The starting design was a 67-residue minibinder made of short β-strands joined by loops, set against CcmA, a cytoskeletal protein of the bactofilin family. Structures and outcomes alike were computed, not measured: each change in binding reflects how a structure prediction model judged that variant's interface.

Target sequence: MKPAEGSTVIGKSVVVRGDISGQEDLYLDCDIEGTITLSENRLTIGPDARIVADVTVRDLVVFGKLTGNVHASGRVDLRQSATLTGDIVAGRLSIEESAMLKGRVELKSGLGQSASQTASSPAAETPETLVLQPKA
Starting binder sequence: GPPPPMTTEVYLDDDGRYVIEATRGDLVAKLYMDRPDFYIEQDENGTVYVTFEENDNEVEIKITLPQ

Backbone model:
Amino acid sequence: MKPAEGSTVIGKSVVVRGDISGQEDLYLDCDIEGTITLSENRLTIGPDARIVADVTVRDLVVFGKLTGNVHASGRVDLRQSATLTGDIVAGRLSIEESAMLKGRVELKSGLGQSASQTASSPAAETPETLVLQPKA
Amino acid sequence: GPPPPMTTEVYLDDDGRYVIEATRGDLVAKLYMDRPDFYIEQDENGTVYVTFEENDNEVEIKITLPQ
């Protein structure tokens, strides 16, 4: 797998314990225990990584294994082979069929968006009906 | 040929509704939630289970699309 251009890469020969922070996109394919903070950037967890960490990022892409809580201001993307266990706060979540996920998800509309509280309808009390739409 | 894979998106739509949307090929299943938070599990078979509480009852919704 090739990380995005401009990403920092930490390969599988490295074991990290502690706190990682930075201002660049980061590709991790190693074992990590601790915390990861890339508030303005994307973290990519490679297929051989085993990460036990609380993660704060803009975007998260997971190919390997992550255990811990995730706070993403943007998108969390669980790719084929991914395993994520823990709670996720995100603007959007995408799950490929072969990924495994277990945890509580909370959707946050645009963290830090303009303080718009215009007349939004209150949420309904009952769950919505599942809708299956055939192709038109 | 092999069936297309199912992909599940979880997002807030432009109308402020919380959506869990599963897609397989041309088929789409949408679940509209009245809450921003819920428990979700996807197993190795690709079946998505969504769990939340409503009036002190636990509700579980199973989402899958035929191949």

The binder's first strand lay along the target's Leu93 to Ile95, where Glu9 formed salt bridges with the target's Arg75 and Arg92, and Val10 packed on Leu93 and Leu107. Its fourth strand ran beside the target's Leu101 to Val105. At the head of that strand, Asp37 paired with the target's Arg104; further along, the side chain of Gln42 hydrogen-bonded to the backbone of the target's Glu96, Glu97 and Ala99. Arg24 formed a salt bridge with Glu97. Each round mutated the incumbent, the best design so far, and a variant replaced it only if predicted to bind better.

The first round put methionine in place of Asp37, isoleucine in place of Gln42 and methionine in place of Leu65. The predicted consequence was weakened binding, and the incumbent stayed. Asp37 had bridged the target's Arg104, and Gln42 had bonded to the target's backbone; Leu65 had no steady contact. The model could not place the variant with confidence, but isoleucine's side chain cannot hydrogen-bond as glutamine's does, which may have contributed.

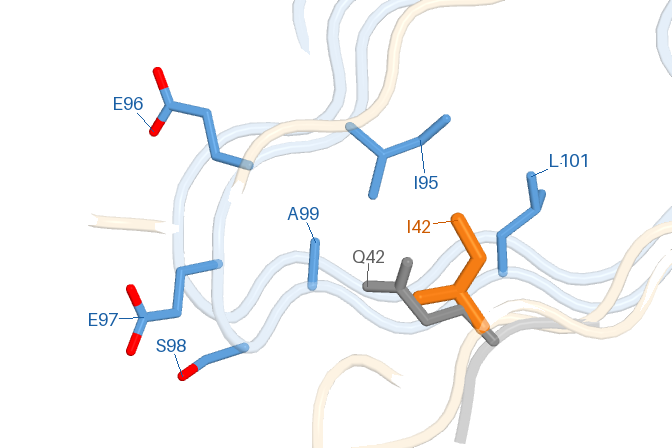
Isoleucine in place of Gln42 near the target's Ile95 to Ala99 and Leu101, with the old side chain gray, the new one orange and the target's residues blue. Here and below, any dashes link polar atoms that lie close in one sampled model; the description keeps to bonds found in a majority of the models.

The next round brought lysine in place of Glu9, glutamine in place of Arg24 and phenylalanine in place of Tyr32. According to the prediction, this variant bound the target worse than the incumbent, which was kept. Glu9 had sat between the target's Arg75 and Arg92, and Arg24 had bridged its Glu97. No reliable pose emerged, but a positive lysine facing two arginines probably suited the site poorly.

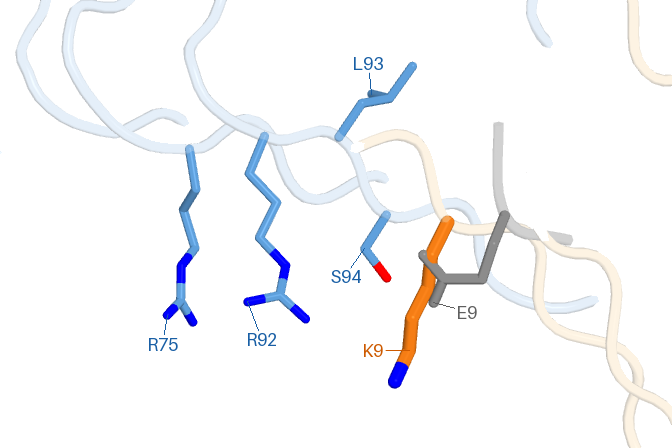
Lysine in place of Glu9, shown with the target's Arg75, Arg92, Leu93 and Ser94.

Tyrosine then took the place of Asp37, and isoleucine that of Phe38. The likely effect, by the model's estimate, was stronger binding, and both mutations were carried forward. Tyr37 gave up the salt bridge with the target's Arg104 but packed on Arg104 and Glu106. Ile38 kept its backbone pairing with Val105 while losing the phenylalanine's packing there. Nearby, Leu12 now packed on Leu107 and Lys108. The broad aromatic ring at 37 may have helped, though the pair was not separated.

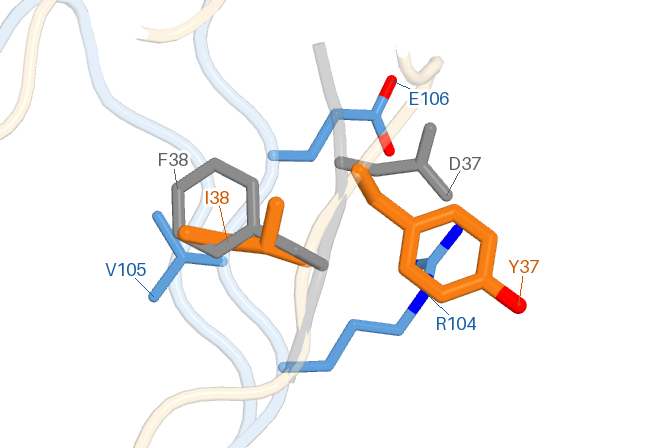
Tyrosine in place of Asp37 and isoleucine in place of Phe38, beside the target's Arg104, Val105 and Glu106.

Alanine in place of Pro5, aspartate in place of Val10 and threonine in place of Glu41 came together in the following round. Per the model, binding moved sharply downward relative to the incumbent, which stayed. Val10 had packed on the target's Leu93, Glu41 on its Lys102, and Pro5 had only grazed Glu97. The variant's pose was unreliable; a charged aspartate beside Leu93 is a plausible part of the trouble.

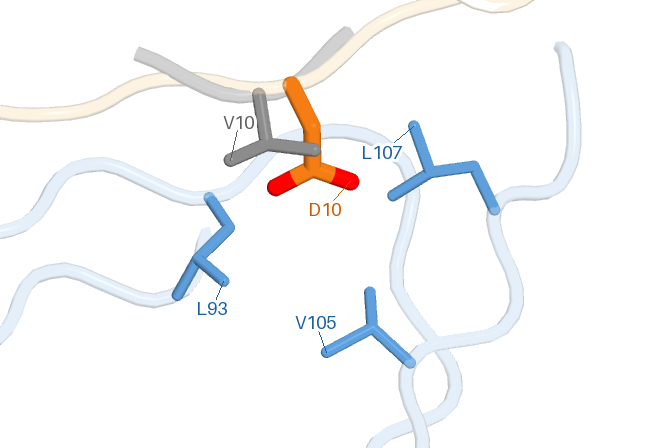
Aspartate in place of Val10, laid onto the earlier design's pose near the target's Leu93, Val105 and Leu107.

The next pair was glutamine in place of Leu12 and alanine in place of Glu44. The predicted consequence was weakened binding, so neither was kept. Leu12 had packed on the target's Leu107, Lys108 and Ser109, whereas Gln12 made only slight contact with Leu107, Ser109 and Leu111. Ala44 still packed on Met100, as Glu44 had. Polar glutamine probably suited the surface around Leu107 less well than leucine.

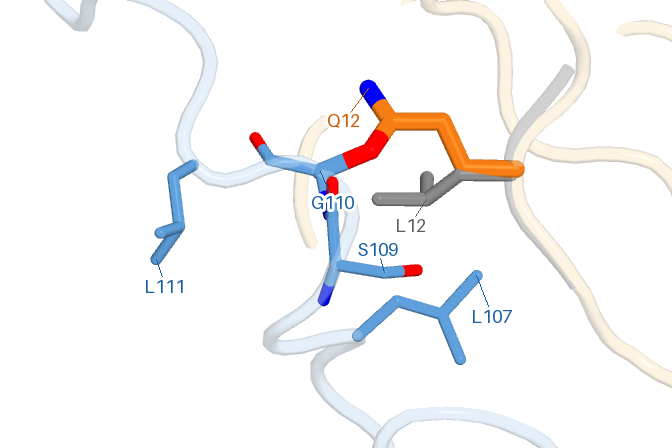
Glutamine in place of Leu12, with the target's Leu107, Ser109, Gly110 and Leu111.

Another round combined glutamine in place of Met6, serine in place of Pro36 and, again, alanine in place of Glu44. According to the prediction, the variant bound the target better than the incumbent and took its place. The mutated residues' own contacts were essentially unchanged: Gln6 still used its backbone to bond with the target's Glu97 and packed there, and Ala44 still packed on Met100. Elsewhere, Val10 regained Leu107 and Ile38 packed on Val105. These contacts do not show which mutation mattered.

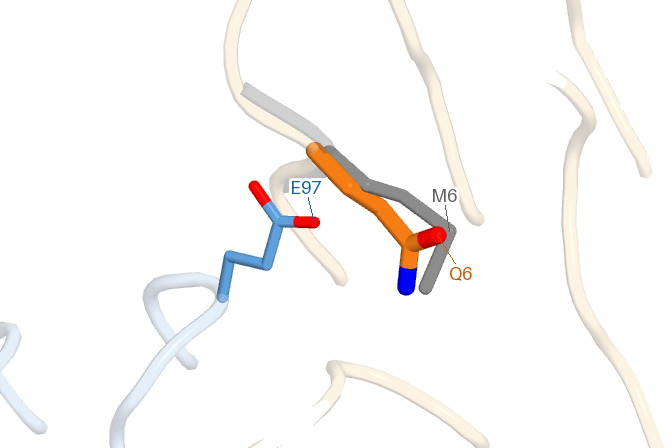
Glutamine in place of Met6, beside the target's Glu97.

Glutamine in place of Leu12 returned alongside phenylalanine in place of Ile38 and alanine in place of Lys62. The likely effect was weaker predicted binding, and the incumbent stood. Gln12 gained a hydrogen bond to the target's Ser109 but lost the packing on Leu107 and Lys108. Phe38 kept both its pairing with Val105 and its packing there, while position 62 touched nothing steadily. One polar bond may not have repaid the lost greasy contact.

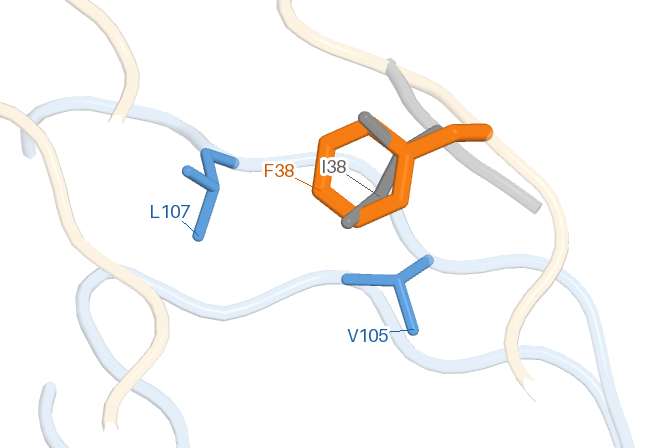
Phenylalanine in place of Ile38, with the target's Val105 and Leu107.

Arginine in place of Met33, tryptophan in place of Tyr37 and aspartate in place of Gly46 followed. Per the model, binding moved neither up nor down relative to the incumbent, which was retained. Trp37 packed on the target's Arg104 and Glu106 just as Tyr37 had, perhaps because both are large aromatics. Asp46 brought a negative charge close to Glu97, though it also bonded to the backbone of Ser98. Position 33 had no steady contact either way.

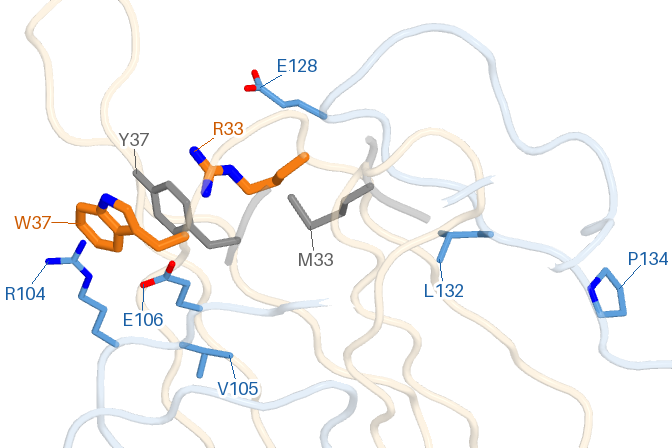
Tryptophan in place of Tyr37 and arginine in place of Met33, with the target's Arg104, Val105, Glu106, Glu128, Leu132 and Pro134.

Next came phenylalanine in place of Tyr18, arginine in place of Gln42 and arginine in place of Glu54. The predicted consequence was greatly weakened binding, and all three were dropped. Phe18 still packed on the target's Glu106 and Leu107 but, lacking a hydroxyl, could not keep tyrosine's bond to the backbone of Leu107. Arg42 lost the bond to the backbone of Glu96 while keeping those to Glu97 and Ala99. The binder's Arg24 also lost its bridge to Glu97.

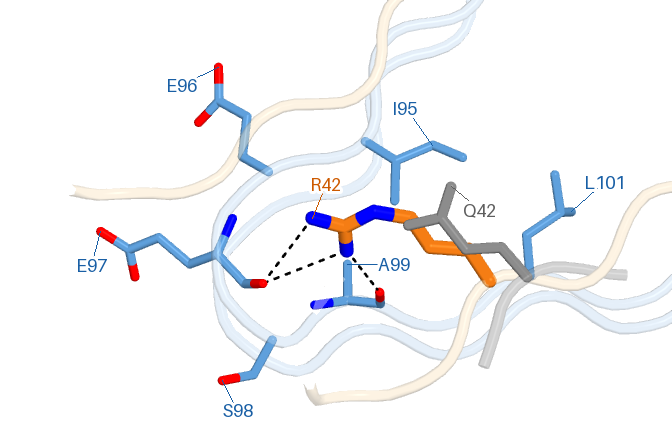
Arginine in place of Gln42, with the target's Ile95 to Ala99 and Leu101.

The following variant carried glutamate in place of Asp15, aspartate in place of Tyr39 and methionine in place of Ile40. According to the prediction, it bound the target better than the incumbent and replaced it. Asp39 formed a salt bridge with the target's Arg104, where Tyr39 had only packed; that charge pairing is a likely contributor. Met40 kept the contacts of Ile40 with Leu101, Gly103 and Val105, and position 15 touched nothing steadily.

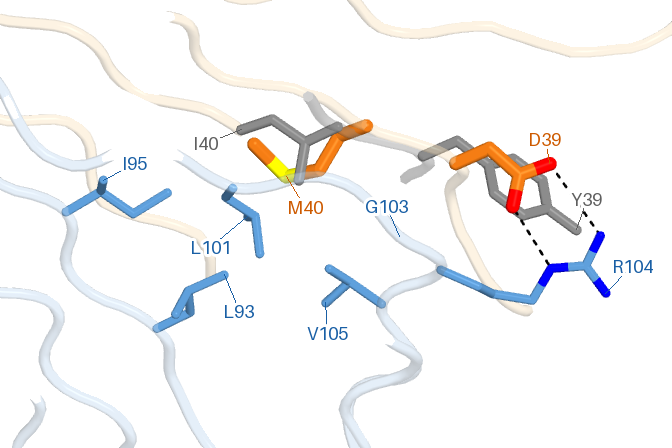
Methionine in place of Ile40 and aspartate in place of Tyr39, with the target's Leu93, Ile95, Leu101, Gly103, Arg104 and Val105.

Valine in place of Asp14 and alanine in place of Arg24 were then tried together. The likely effect was much weaker predicted binding, and the incumbent held. Asp14 had no steady target contact, while Arg24 had bridged the target's Glu97. The new pose was not dependable, but alanine carries no charge with which to answer Glu97, a possible reason for the loss.

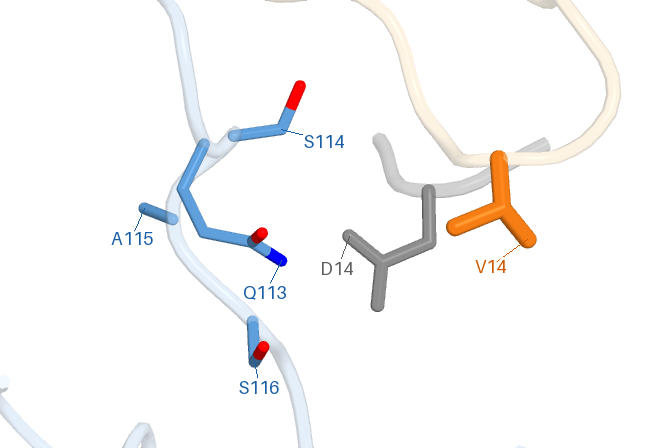
Valine in place of Asp14, laid onto the earlier design's pose near the target's Gln113, Ser114, Ala115 and Ser116.

Aspartate in place of Gln6 and tyrosine in place of Lys30 made up the next round. Per the model, binding moved upward relative to the incumbent, and both mutations were carried forward. Asp6 sat uncomfortably near the target's Glu97, a like charge, but gained a salt bridge with Lys135. Tyr30 paired with Val131 through its backbone and packed on Gln133, where Lys30 had made little contact. Arg24 lost its bridge to Glu97. The new contacts at both positions may have outweighed that loss.

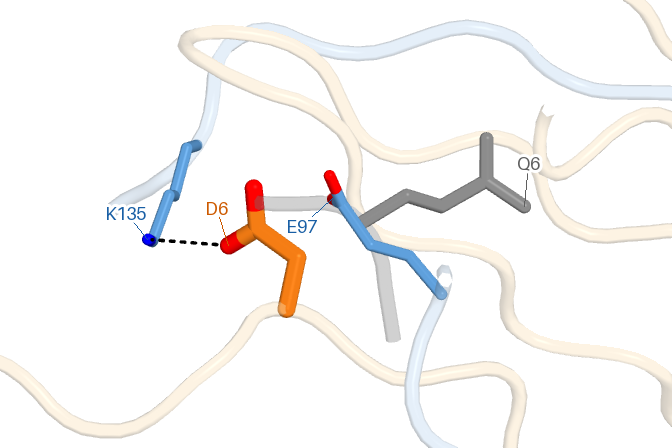
Aspartate in place of Gln6, with the target's Glu97 and Lys135.

One variant put glutamine back in place of Asp6, with glutamine in place of Leu12 and phenylalanine in place of Ile38. The predicted consequence was greatly weakened binding, so the incumbent remained. Gln6 lost the bridge to the target's Lys135, and Gln12 packed on Ser109 instead of Leu107. Phe38 gained packing on Val105, and Arg24 recovered its bridge to Glu97. Losing the charge pair with Lys135 may have hurt, but the three mutations were not separated.

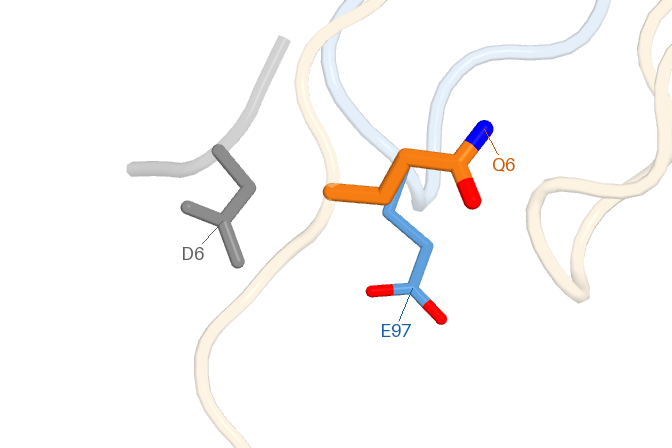
Glutamine in place of Asp6, beside the target's Glu97.

Glutamine in place of Asp6 and phenylalanine in place of Ile38 then reappeared with alanine in place of Met40. According to the prediction, this variant bound the target far worse than the incumbent, which was kept. Met40 had packed on the target's Leu101 and paired with Gly103 through its backbone. The model gave no trustworthy pose, though alanine's small side chain would offer Leu101 less to pack against.

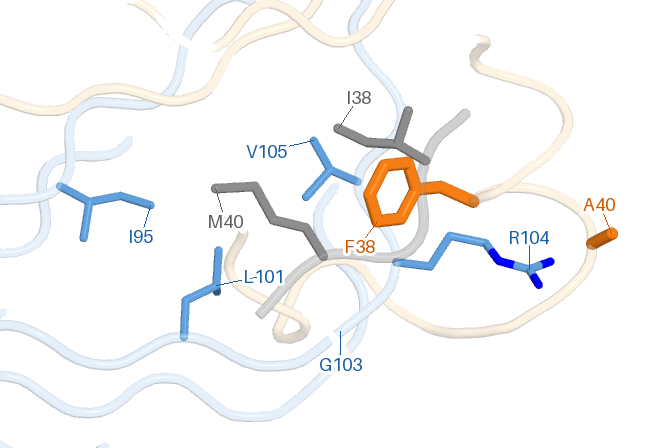
Alanine in place of Met40 and phenylalanine in place of Ile38, laid onto the earlier design's pose with the target's Ile95, Leu101, Gly103, Arg104 and Val105.

Leucine in place of Val28, tryptophan in place of Tyr30 and glutamate in place of Tyr37 came next. The likely effect was much weaker predicted binding, and none was kept. Val28 and Tyr30 had paired with the target's Gln133 and Val131 through their backbones; their replacements held no steady contact. Glu37 bridged Arg104 but also put its negative charge close to Glu106. The loss of the strand 3 contacts probably mattered most.

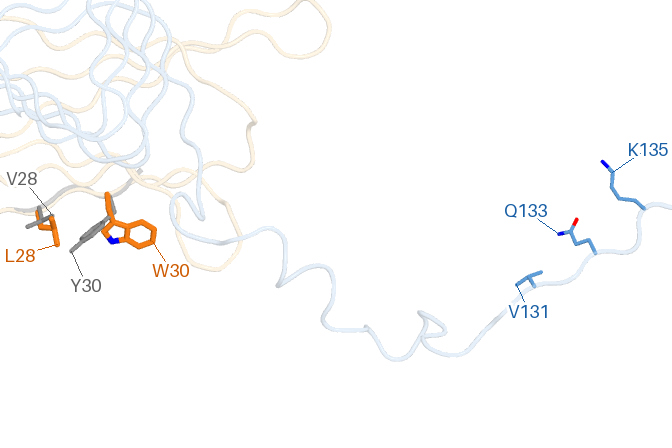
Tryptophan in place of Tyr30 and leucine in place of Val28, with the target's Val131, Gln133 and Lys135.

Phenylalanine in place of Ile38 was also paired with leucine in place of Ile63. Per the model, binding moved far downward relative to the incumbent, which stood. Phe38 and Leu63 each gained packing, on the target's Val105 and Leu130, yet Leu12 lost Leu107 and Tyr18 lost its bond to that residue's backbone. The local gains do not explain so large a drop.

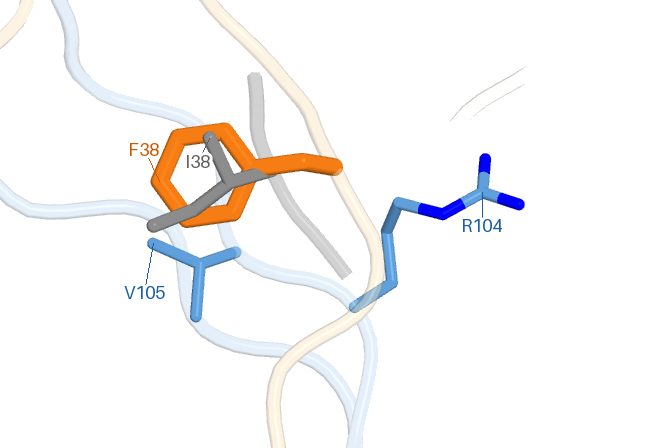
Phenylalanine in place of Ile38, with the target's Arg104 and Val105.

The overall best was therefore the variant with Asp6 and Tyr30, which also carried Glu15, Ser36, Tyr37, Ile38, Asp39, Met40 and Ala44 from earlier rounds. It was predicted to bind far better than the starting design.

Final binder sequence: GPPPPDTTEVYLDDEGRYVIEATRGDLVAYLYMDRSYIDMEQDANGTVYVTFEENDNEVEIKITLPQ

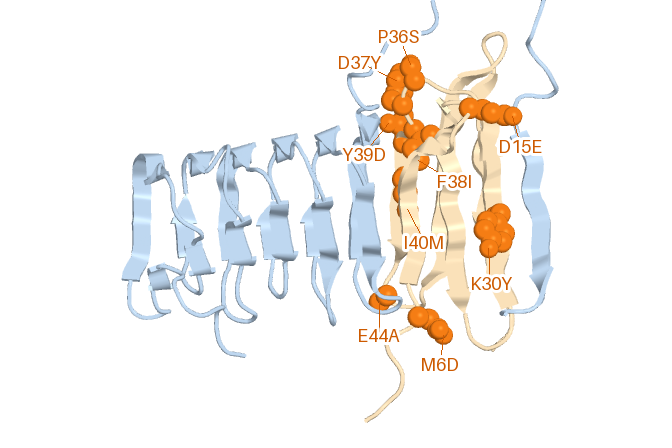
The whole final complex, target pale blue and binder pale orange, with side chains that differ from the start as orange spheres.

For this target, the predictions favor a binder whose strands pair with both target edges, Leu93 to Ile95 and Leu101 to Val105, and also reach Thr129 to Gln133. Charge should answer charge: a negative residue at 9 for the target's Arg92, aspartate at 39 for Arg104, and aspartate at 6 for Lys135, despite Glu97 nearby. Position 12 favors leucine against Leu107; glutamine there accompanied a loss every time. Position 37 favors a large aromatic, with tyrosine and tryptophan seemingly interchangeable. Position 38 favors isoleucine: phenylalanine packed well on Val105 yet appeared only in losing variants after isoleucine came in, always with other mutations. Keeping Gln42 and Tyr18, whose side chains bond to the target's backbone, and Val28 and Tyr30 on strand 3 also looks prudent, though their replacements were never tested alone. Arg24 is less settled, since replacing it coincided with losses but the best design no longer held its salt bridge. The things to avoid are a positive charge facing Arg75 and Arg92, a buried charge beside Leu93, and trust in added packing alone.